# Side-chain chemistry of a nanobody interface with a DUF6362 protein

The site on the DUF6362 domain-containing protein from Blastochloris viridis poses a mixed chemical problem: a small hydrophobic patch lies among acidic and basic side chains, so a binder that covers it must also accommodate charges of both signs.

Target: MNWTPSLVEERLTEAAFVLKRLPEPRRQGYFSVWPEITHSFADKVGQAPRPMNIVPSPAAISRMEETLSWTVGLDPVDGKIVWLRAFGERWKIICWTVGLQRSAAHEHWLYALCVIAFKLNGRRLNRNLSKRNVIALASAVQR

Starting nanobody: DVQLQASGGGSVQAGGSLRLSCVASQNISRFLIMGWYRQVPGSQRERVALIADDDTNYAGSVEGRFTISRDNAKNSIYLQMNNLKPEDSAVYYCRARNDDDYWGQGTQVTVSS

Predicted starting complex, target first:
């Protein structure tokens, strides 16, 4: 399949919705595997019980589990921004959380999505490329 | 077997407002995620807003201007679009998913300068 940054973002957002609907013990198990950033966000998610209108299907849970693996190996700041956005956090709060201005935080976010898309497509990134160049390459493929 | 009918599009001056509606042929409580996407001819379809129960997620370009909501009794979701800009002009599609993925036909929104 040809993964794009937009498709990656869509799957991350779906995974965030699925994670929010899991029972508390299952949510904690997933957060224990992931970076400190997602563990801290798990505390926020688990504080307010949500009405369970629909339990995620086994297929939806499997897609969420696959998606959680995509951010392994990312720079911790990039992984944090990606997941905060997937959970619907406002850019103002994200910027304060990671200590970056909006344009820098947005670049980190877009770069992270692009890196994930390239890995899923089986492509190696030239380690000499800047974040801007990686984003430009992914935008050309997406378009 | 699920039908989604989007409506409420139209022409409006910049700064104006529109409210889109999407009615499902089945009880919308069965869908994990519903939402709105938009597409300009020649471009990829892009996410605008998603809703799952009371949780929402917005594209950065519409954050603070658009509001998604749902009404289970009417089997509907809505998109309130305020402070519209010419770059918001597109065909807007509603989407509903669980394991399967369902799309509506779309409704045209045109914003004049």
């Amino acid at each position: 399949m040809n993964w794009t940054p937009s498709l990656v973002e869509e799957r991350l957002t779906e995974a965030a919705f699925v994670l929010k609907r899991l029972p508390e013990p299952r949510r904690q198990g997933y957060f224990s595997v992931w970076p400190e950033i997602t563990h801290s966000f798990a505390d926020k998610v688990g504080q307010a019980p949500r009405p369970m209108n629909i339990v995620p299907s086994p297929a939806a849970i499997s897609r969420m589990e696959e998606t959680l693996s995509w951010t392994v190996g990312l720079d911790p700041v990039d992984g944090k921004i990606v997941w905060l956005r997937a959970f619907g956090e406002r850019w103002k709060i994200i910027c304060w959380t990671v200590g970056l201005q909006r344009s820098a935080a947005h670049e980190h976010w877009l770069y992270a999505l692009c890196v994930i898309a390239f890995k899923l497509n089986g492509r190696r990134l030239n380690r000499n490329l800047s974040k801007r160049n990686v984003i430009a390459l992914a935008s050309a493929v997406q378009r | 077997d699920v039908q989604l009918q989007a409506s409420g599009g139209g022409s409006v001056q910049a700064g104006g407002s529109l409210r889109l509606s999407c009615v499902a042929s089945q009880n919308i409580s069965r869908f994990l995620i519903m939402g709105w996407y938009r597409q300009v001819p020649g471009s990829q379809r892009e996410r605008v807003a998603l809703i799952a129960d009371d949780d929402t997620n917005y594209a950065g370009s519409v954050e603070g201007r658009f509001t998604i909501s749902r009404d289970n009794a009417k089997n509907s979701i809505y998109l309130q679009m305020n402070n519209l800009k010419p770059e918001d002009s597109a065909v807007y599609y509603c989407r509903a998913r669980n394991d399967d993925d369902y799309w509506g036909q779309g409704t045209q929104v045109t914003v004049s300068s």

Numbering is sequential along each chain and follows no antibody scheme. All structures and effects on binding are computed predictions, not measurements.

Initially, binder Ile33, Leu50, Ala52, Asp55 and Asn57 surround target Phe17. Binder arginines pair with target Glu9, Glu10 and Glu14, and binder aspartates with target Lys20, Arg21 and Arg63. Each design is made from the running best, at first the starting nanobody, and compared with it.

## CDR2 and the helical face

Design 1 combines Ala52 to Pro with Tyr58 to Phe in CDR2 and is predicted to diminish binding greatly. Ala52 lies against target Phe17, and the backbones of Ala52 and Tyr58 hydrogen-bond to target Arg21 and Arg85, respectively. The variant cannot be placed reliably. Proline may distort the backbone, but neither substitution is tested alone.

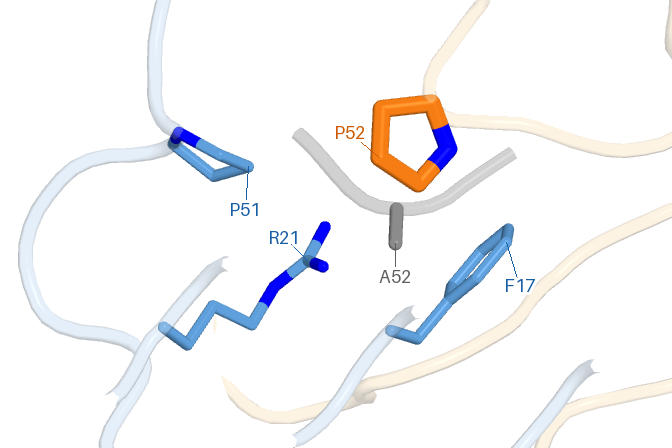
Ala52 to Pro, with the old side chain gray, the new one orange, and target Phe17, Arg21 and Pro51 blue. These views use one predicted model apiece and draw its polar contacts as dashes; some don't hold up in repeat predictions, and the text doesn't count them.

Design 2, Asn57 to Met in CDR2, is a better predicted binder and becomes the running best. Asparagine touches target Phe17 and hydrogen-bonds to the backbone of target Arg85 and Ala86; methionine instead packs against Arg85 and Gly88, a surface that may suit its flexible, nonpolar chain. Binder Tyr37 gains a hydrogen bond to target Glu10, although binder Glu63 loses its salt bridge to Arg85.

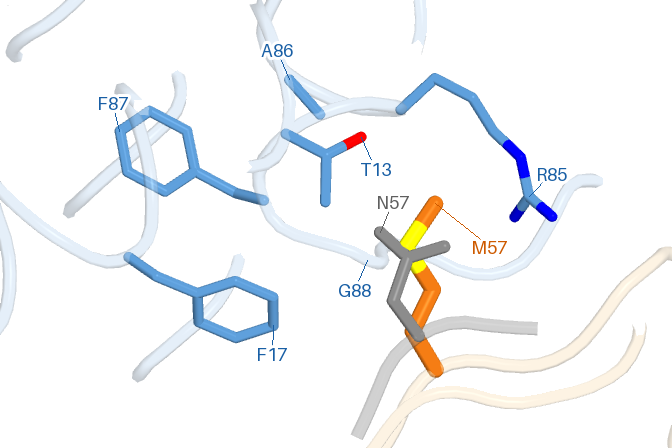
Asn57 to Met among target Thr13, Phe17 and Arg85 through Gly88.

## CDR1 and the loop around target Ile54

In design 3, Leu32 to Phe in CDR1 and Arg97 to Phe in CDR3 are together predicted to be severely damaging. Leu32 only grazes target Glu14, Val18, Arg21 and Ile54, as Arg97 does target Glu10 and Glu14. No dependable complex emerges to show where the rings would sit.

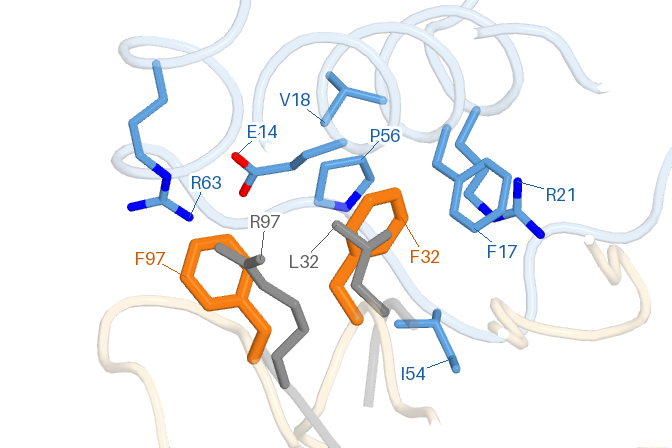
Leu32 to Phe and Arg97 to Phe near target Glu14, Phe17, Val18 and Arg63.

Phe31 to Ser in CDR1 makes design 4 a much poorer predicted binder. The phenylalanine merely brushes target Ile54, yet the serine variant has no reliable binding mode. So slight a contact does not explain the loss; the ring may support the shape of CDR1.

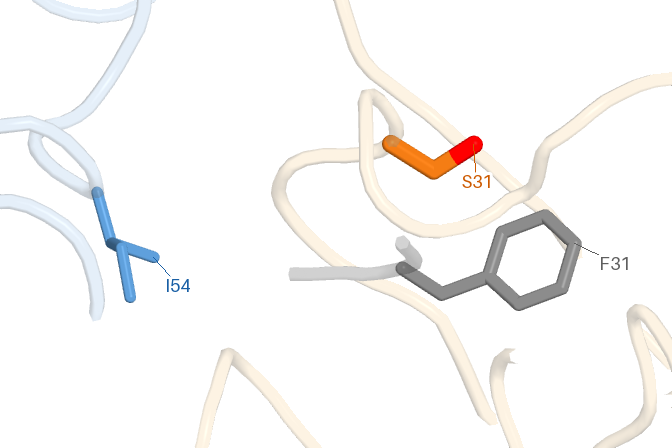
Phe31 to Ser beside target Ile54.

Design 5, Phe31 to Ile, is predicted to diminish binding. Isoleucine keeps the marginal contact with target Ile54, while binder Met57 loses its packing against target Arg85. The penalty is smaller than with serine, suggesting that hydrophobic bulk partly replaces the ring.

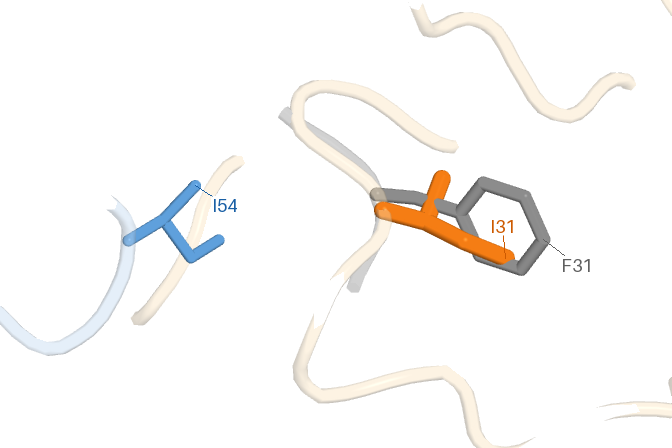
Phe31 to Ile beside target Ile54.

Design 6 pairs Leu32 to Phe with Ile33 to Phe and is a far poorer predicted binder. Phe32 spreads over target Phe17, Val18, Arg21 and Ile54 through Pro56, and Phe33 adds Val18 to isoleucine's contacts with target Glu14 and Phe17. CDR2 gains salt bridges, but binder Ala52 loses its hydrogen bond, and binder Arg47 and Met57 lose packing against target Glu9 and Arg85, respectively. More local contact need not mean a better overall fit.

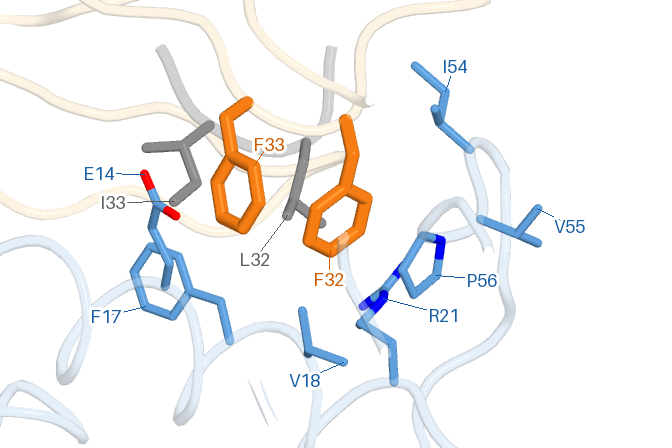
Leu32 to Phe and Ile33 to Phe with target Glu14, Phe17, Val18, Arg21 and Ile54 through Pro56.

Leu32 to Phe alone, design 7, is predicted to diminish binding sharply. Leucine's light contacts with the target helix and Ile54 give way to an uncertain placement. All three designs containing Phe32 fare badly, plausibly because the rigid ring is too bulky here.

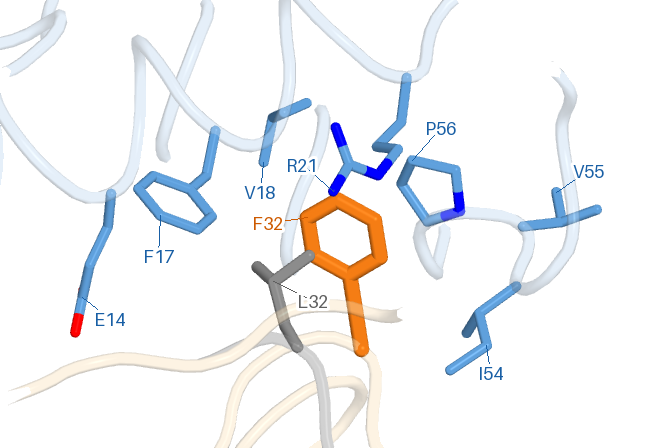
Leu32 to Phe near target Phe17, Val18, Arg21 and Ile54.

## The polar rim

Design 8, Asp53 to Val in CDR2, is a poorer predicted binder. Aspartate rests against target Met52, whereas valine scarcely reaches target Arg21 and Ile54, and the hydrogen bond between binder Ala52 and Arg21 disappears. A carboxylate probably suits this basic neighborhood better than a branched hydrocarbon.

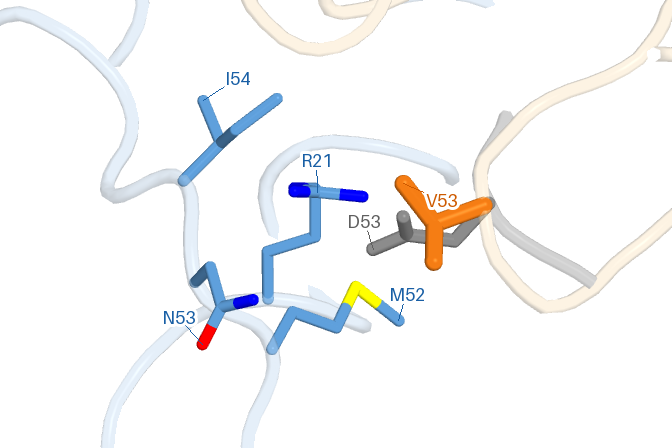
Asp53 to Val with target Arg21, Met52, Asn53 and Ile54.

In design 9, Ser29 to Arg in CDR1 is predicted to be tolerated, leaving binding about unchanged, and is not carried forward. Both side chains only skim target Ile54, consistent with a peripheral position. A new salt bridge between binder Glu63 and target Arg90 brings no evident net benefit.

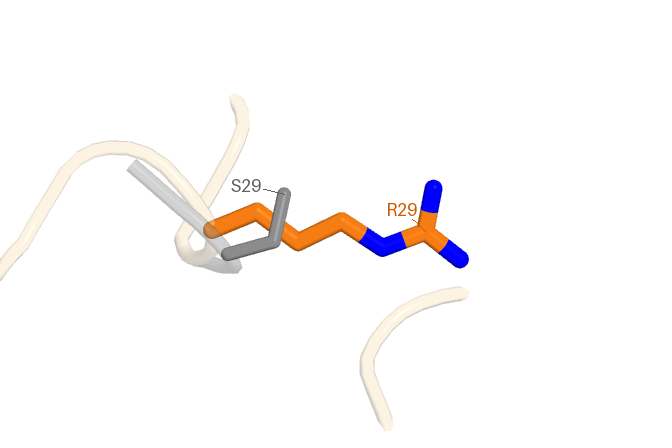
Ser29 to Arg, with no target residue close enough to be drawn.

Asp55 to Ser in CDR2, design 10, is predicted to be highly damaging. Aspartate forms a salt bridge with target Lys20, while the short, neutral serine hardly meets Lys20 or Phe17. Binder Arg47 also loses a salt bridge to target Glu10, and binder Ala52 its hydrogen bond, so the charge pair may help seat the wider interface.

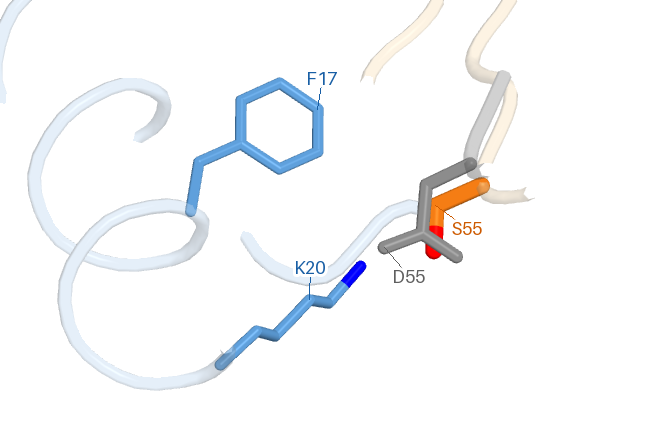
Asp55 to Ser beside target Phe17 and Lys20.

Design 11, Asp53 to Ser, is a much poorer predicted binder. Aspartate contacts target Met52, but the serine variant yields no trustworthy arrangement. Since both a nonpolar and a small polar replacement fall short, negative charge is probably what matters here.

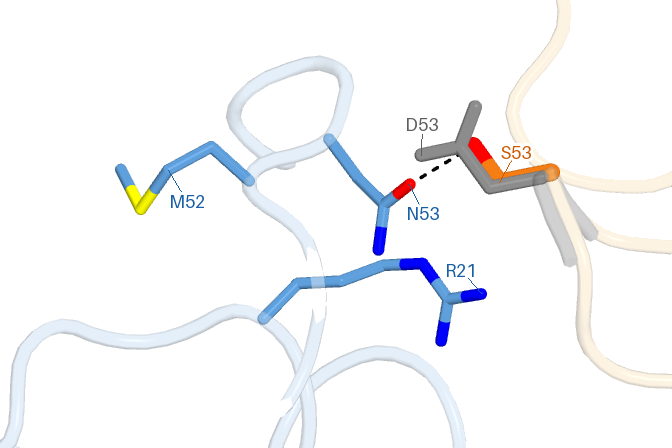
Asp53 to Ser with target Arg21, Met52 and Asn53.

In design 12, Arg97 to Phe alone is predicted to diminish binding greatly. Arginine makes only glancing contact with target Glu10 and Glu14; phenylalanine packs against target Glu14, Ala60 and Arg63, and the nanobody shifts. Binder Ile33 loses its packing against Glu14, and binder Arg47 its salt bridge to Glu10. Positive charge near these glutamates may help orient the binder.

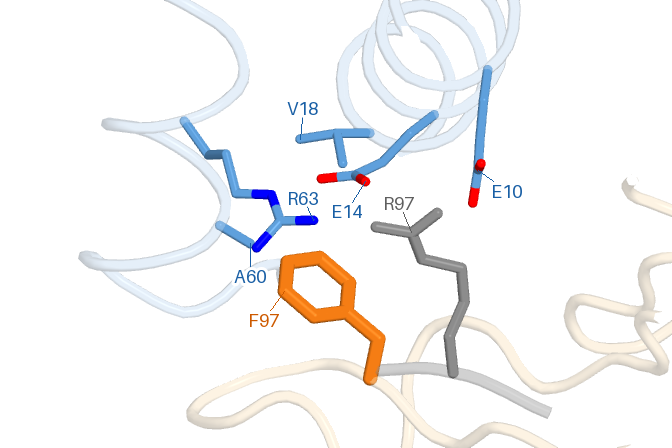
Arg97 to Phe among target Glu10, Glu14, Ala60 and Arg63.

Asp99 to Asn in CDR3, design 13, is predicted to be severely damaging. Aspartate hydrogen-bonds to target Ser57 and forms a salt bridge with target Arg63; the amide variant cannot be positioned with confidence. Asparagine preserves size but removes charge, which points to the importance of the salt bridge.

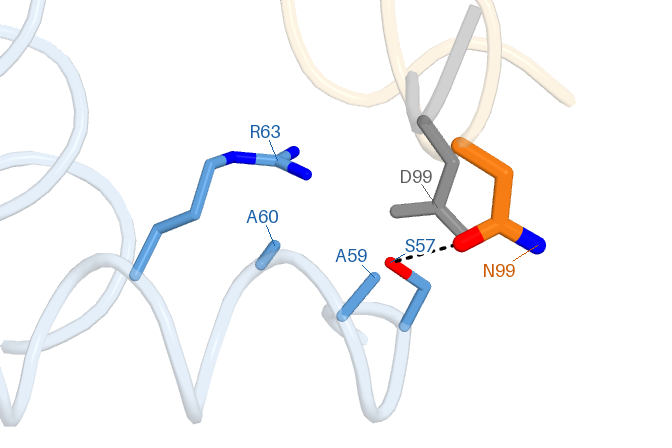
Asp99 to Asn with target Ser57, Ala59, Ala60 and Arg63.

## The surfaces around target Phe17 and Arg63

Ala52 to Leu makes design 14 a far poorer predicted binder. Leucine retains contact with target Phe17 and packs against target Arg21, but the backbone hydrogen bond to Arg21 is gone, as is the salt bridge from binder Arg47 to target Glu10. The position seems to have little room for added bulk.

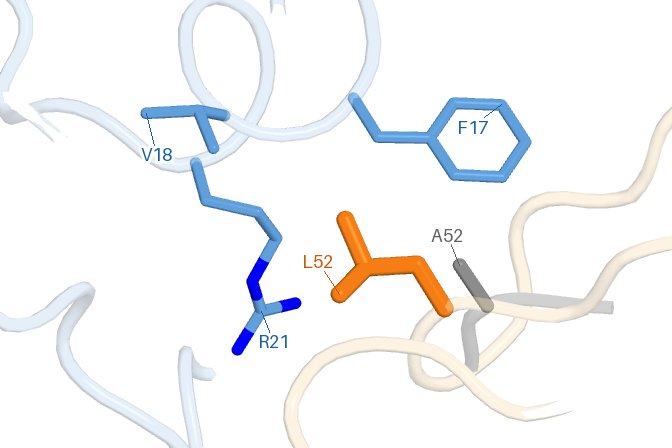
Ala52 to Leu beside target Phe17, Val18 and Arg21.

Design 15 joins Ile33 to Phe in CDR1 with Asn98 to Asp in CDR3 and is predicted to boost binding; both substitutions enter the running best. Phe33 keeps isoleucine's contacts with target Glu14 and Phe17, and binder Leu32 now packs against those residues and Val18. Asp98 gives up asparagine's backbone hydrogen bond to target Arg63 and only grazes Arg63 and Glu14. The binder also loses the Ala52 hydrogen bond and Met57 packing against target Arg85. Closer CDR1 packing may outweigh these losses, but neither substitution can be credited alone.

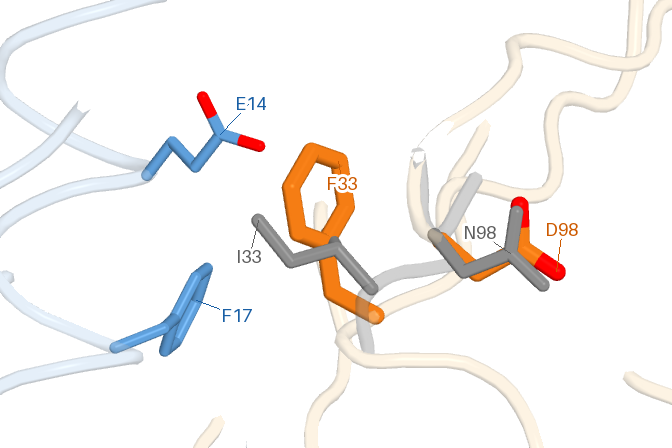
Ile33 to Phe and Asn98 to Asp, with target Glu14 and Phe17.

Design 16, Leu32 to Met with Asp99 to Tyr, is predicted to diminish binding sharply. Leu32 by now lies against target Glu14, Phe17, Val18 and Arg21, and Asp99 still engages target Ser57 and Arg63. The variant gives no credible complex. Losing the charge at position 99 could suffice, as in design 13, so methionine's effect is unresolved.

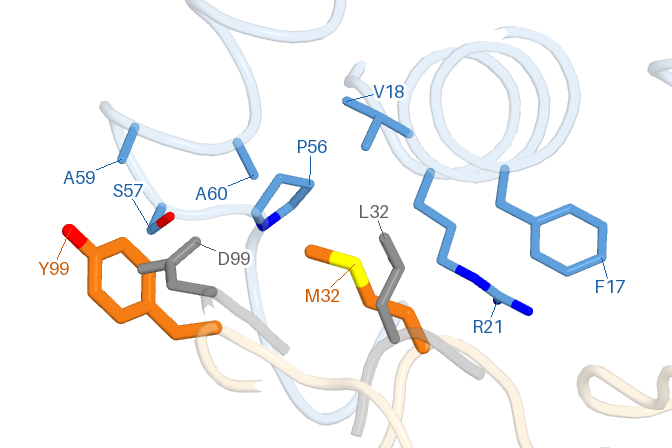
Leu32 to Met and Asp99 to Tyr near target Phe17, Val18, Arg21 and Ser57.

Arg97 to Phe on the current running best, design 17, gives a much poorer predicted binder. Here arginine forms a salt bridge with target Glu14, despite lying near the like charge of target Arg63. Phenylalanine offers Glu14 only packing, and the nanobody moves, drawing binder Leu32 from the helix toward target Ile54 and Pro56. The salt bridge appears to outweigh any repulsion.

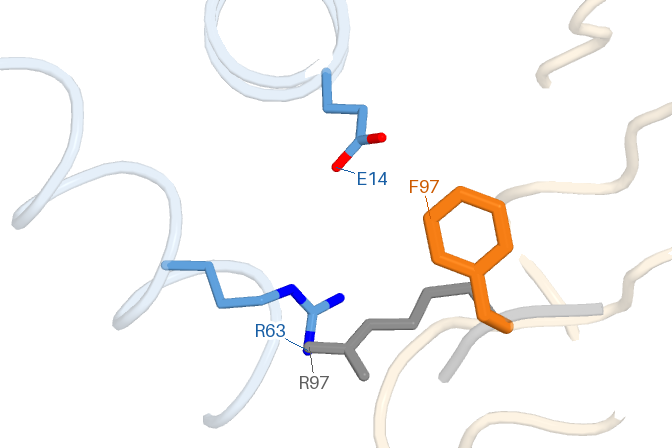
Arg97 to Phe near target Glu14 and Arg63, with the old binder laid onto the new pose.

In design 18, Met57 to Ser is predicted to be damaging. Methionine spans target Thr13, Phe17, Phe87 and Gly88, whereas serine just reaches Gly88, and binder Arg47 loses packing against Thr13. Methionine's advantage over both serine and asparagine suggests a preference for nonpolar reach.

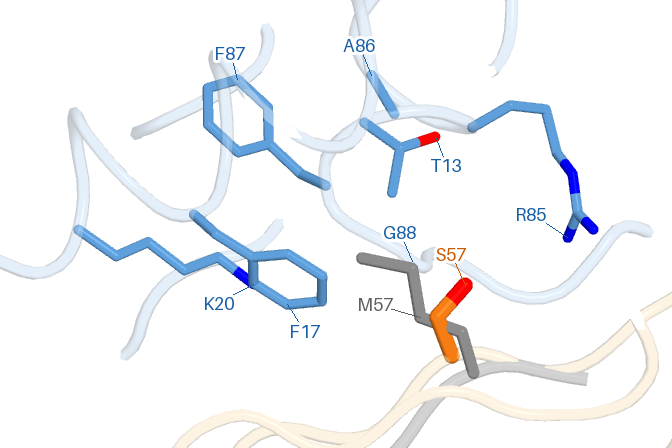
Met57 to Ser among target Thr13, Phe17, Phe87 and Gly88.

## The interface as a whole

The overall best is design 15, which carries Ile33 to Phe, Asn57 to Met and Asn98 to Asp. It is a far better predicted binder than the starting nanobody, although its interface is modelled with only moderate confidence.

Final nanobody: DVQLQASGGGSVQAGGSLRLSCVASQNISRFLFMGWYRQVPGSQRERVALIADDDTMYAGSVEGRFTISRDNAKNSIYLQMNNLKPEDSAVYYCRARDDDDYWGQGTQVTVSS

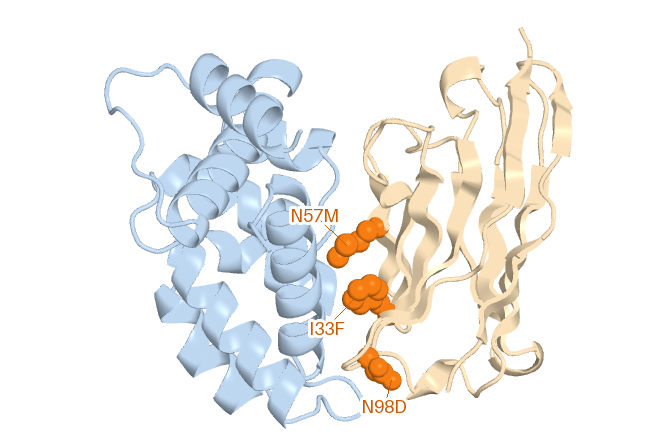
The final complex, with the target pale blue, the binder pale orange and the side chains that differ from the start as orange spheres.

The predictions favor a closely fitted hydrophobic cluster over target Phe17: leucine at binder position 32, a small residue at 52 and a long nonpolar chain at 57. Binder Phe33 belongs to this cluster, though its advantage is seen only together with Asp98. An aromatic ring is preferred at 31 despite little direct contact.

Around the cluster, they favor complementary charges: binder Asp53, Asp55 and Asp99 opposite target Arg21, Lys20 and Arg63, respectively, and binder Arg97 opposite target Glu14. Binder Tyr37, Arg47 and Arg95 engage target Glu10, but their importance is untested. The substitutions to avoid are those that neutralize the three aspartates, put phenylalanine at 32 or 97, enlarge 52, or shrink 31 or 57. Added packing that displaces the surrounding charge pairs tends to diminish predicted binding to this target.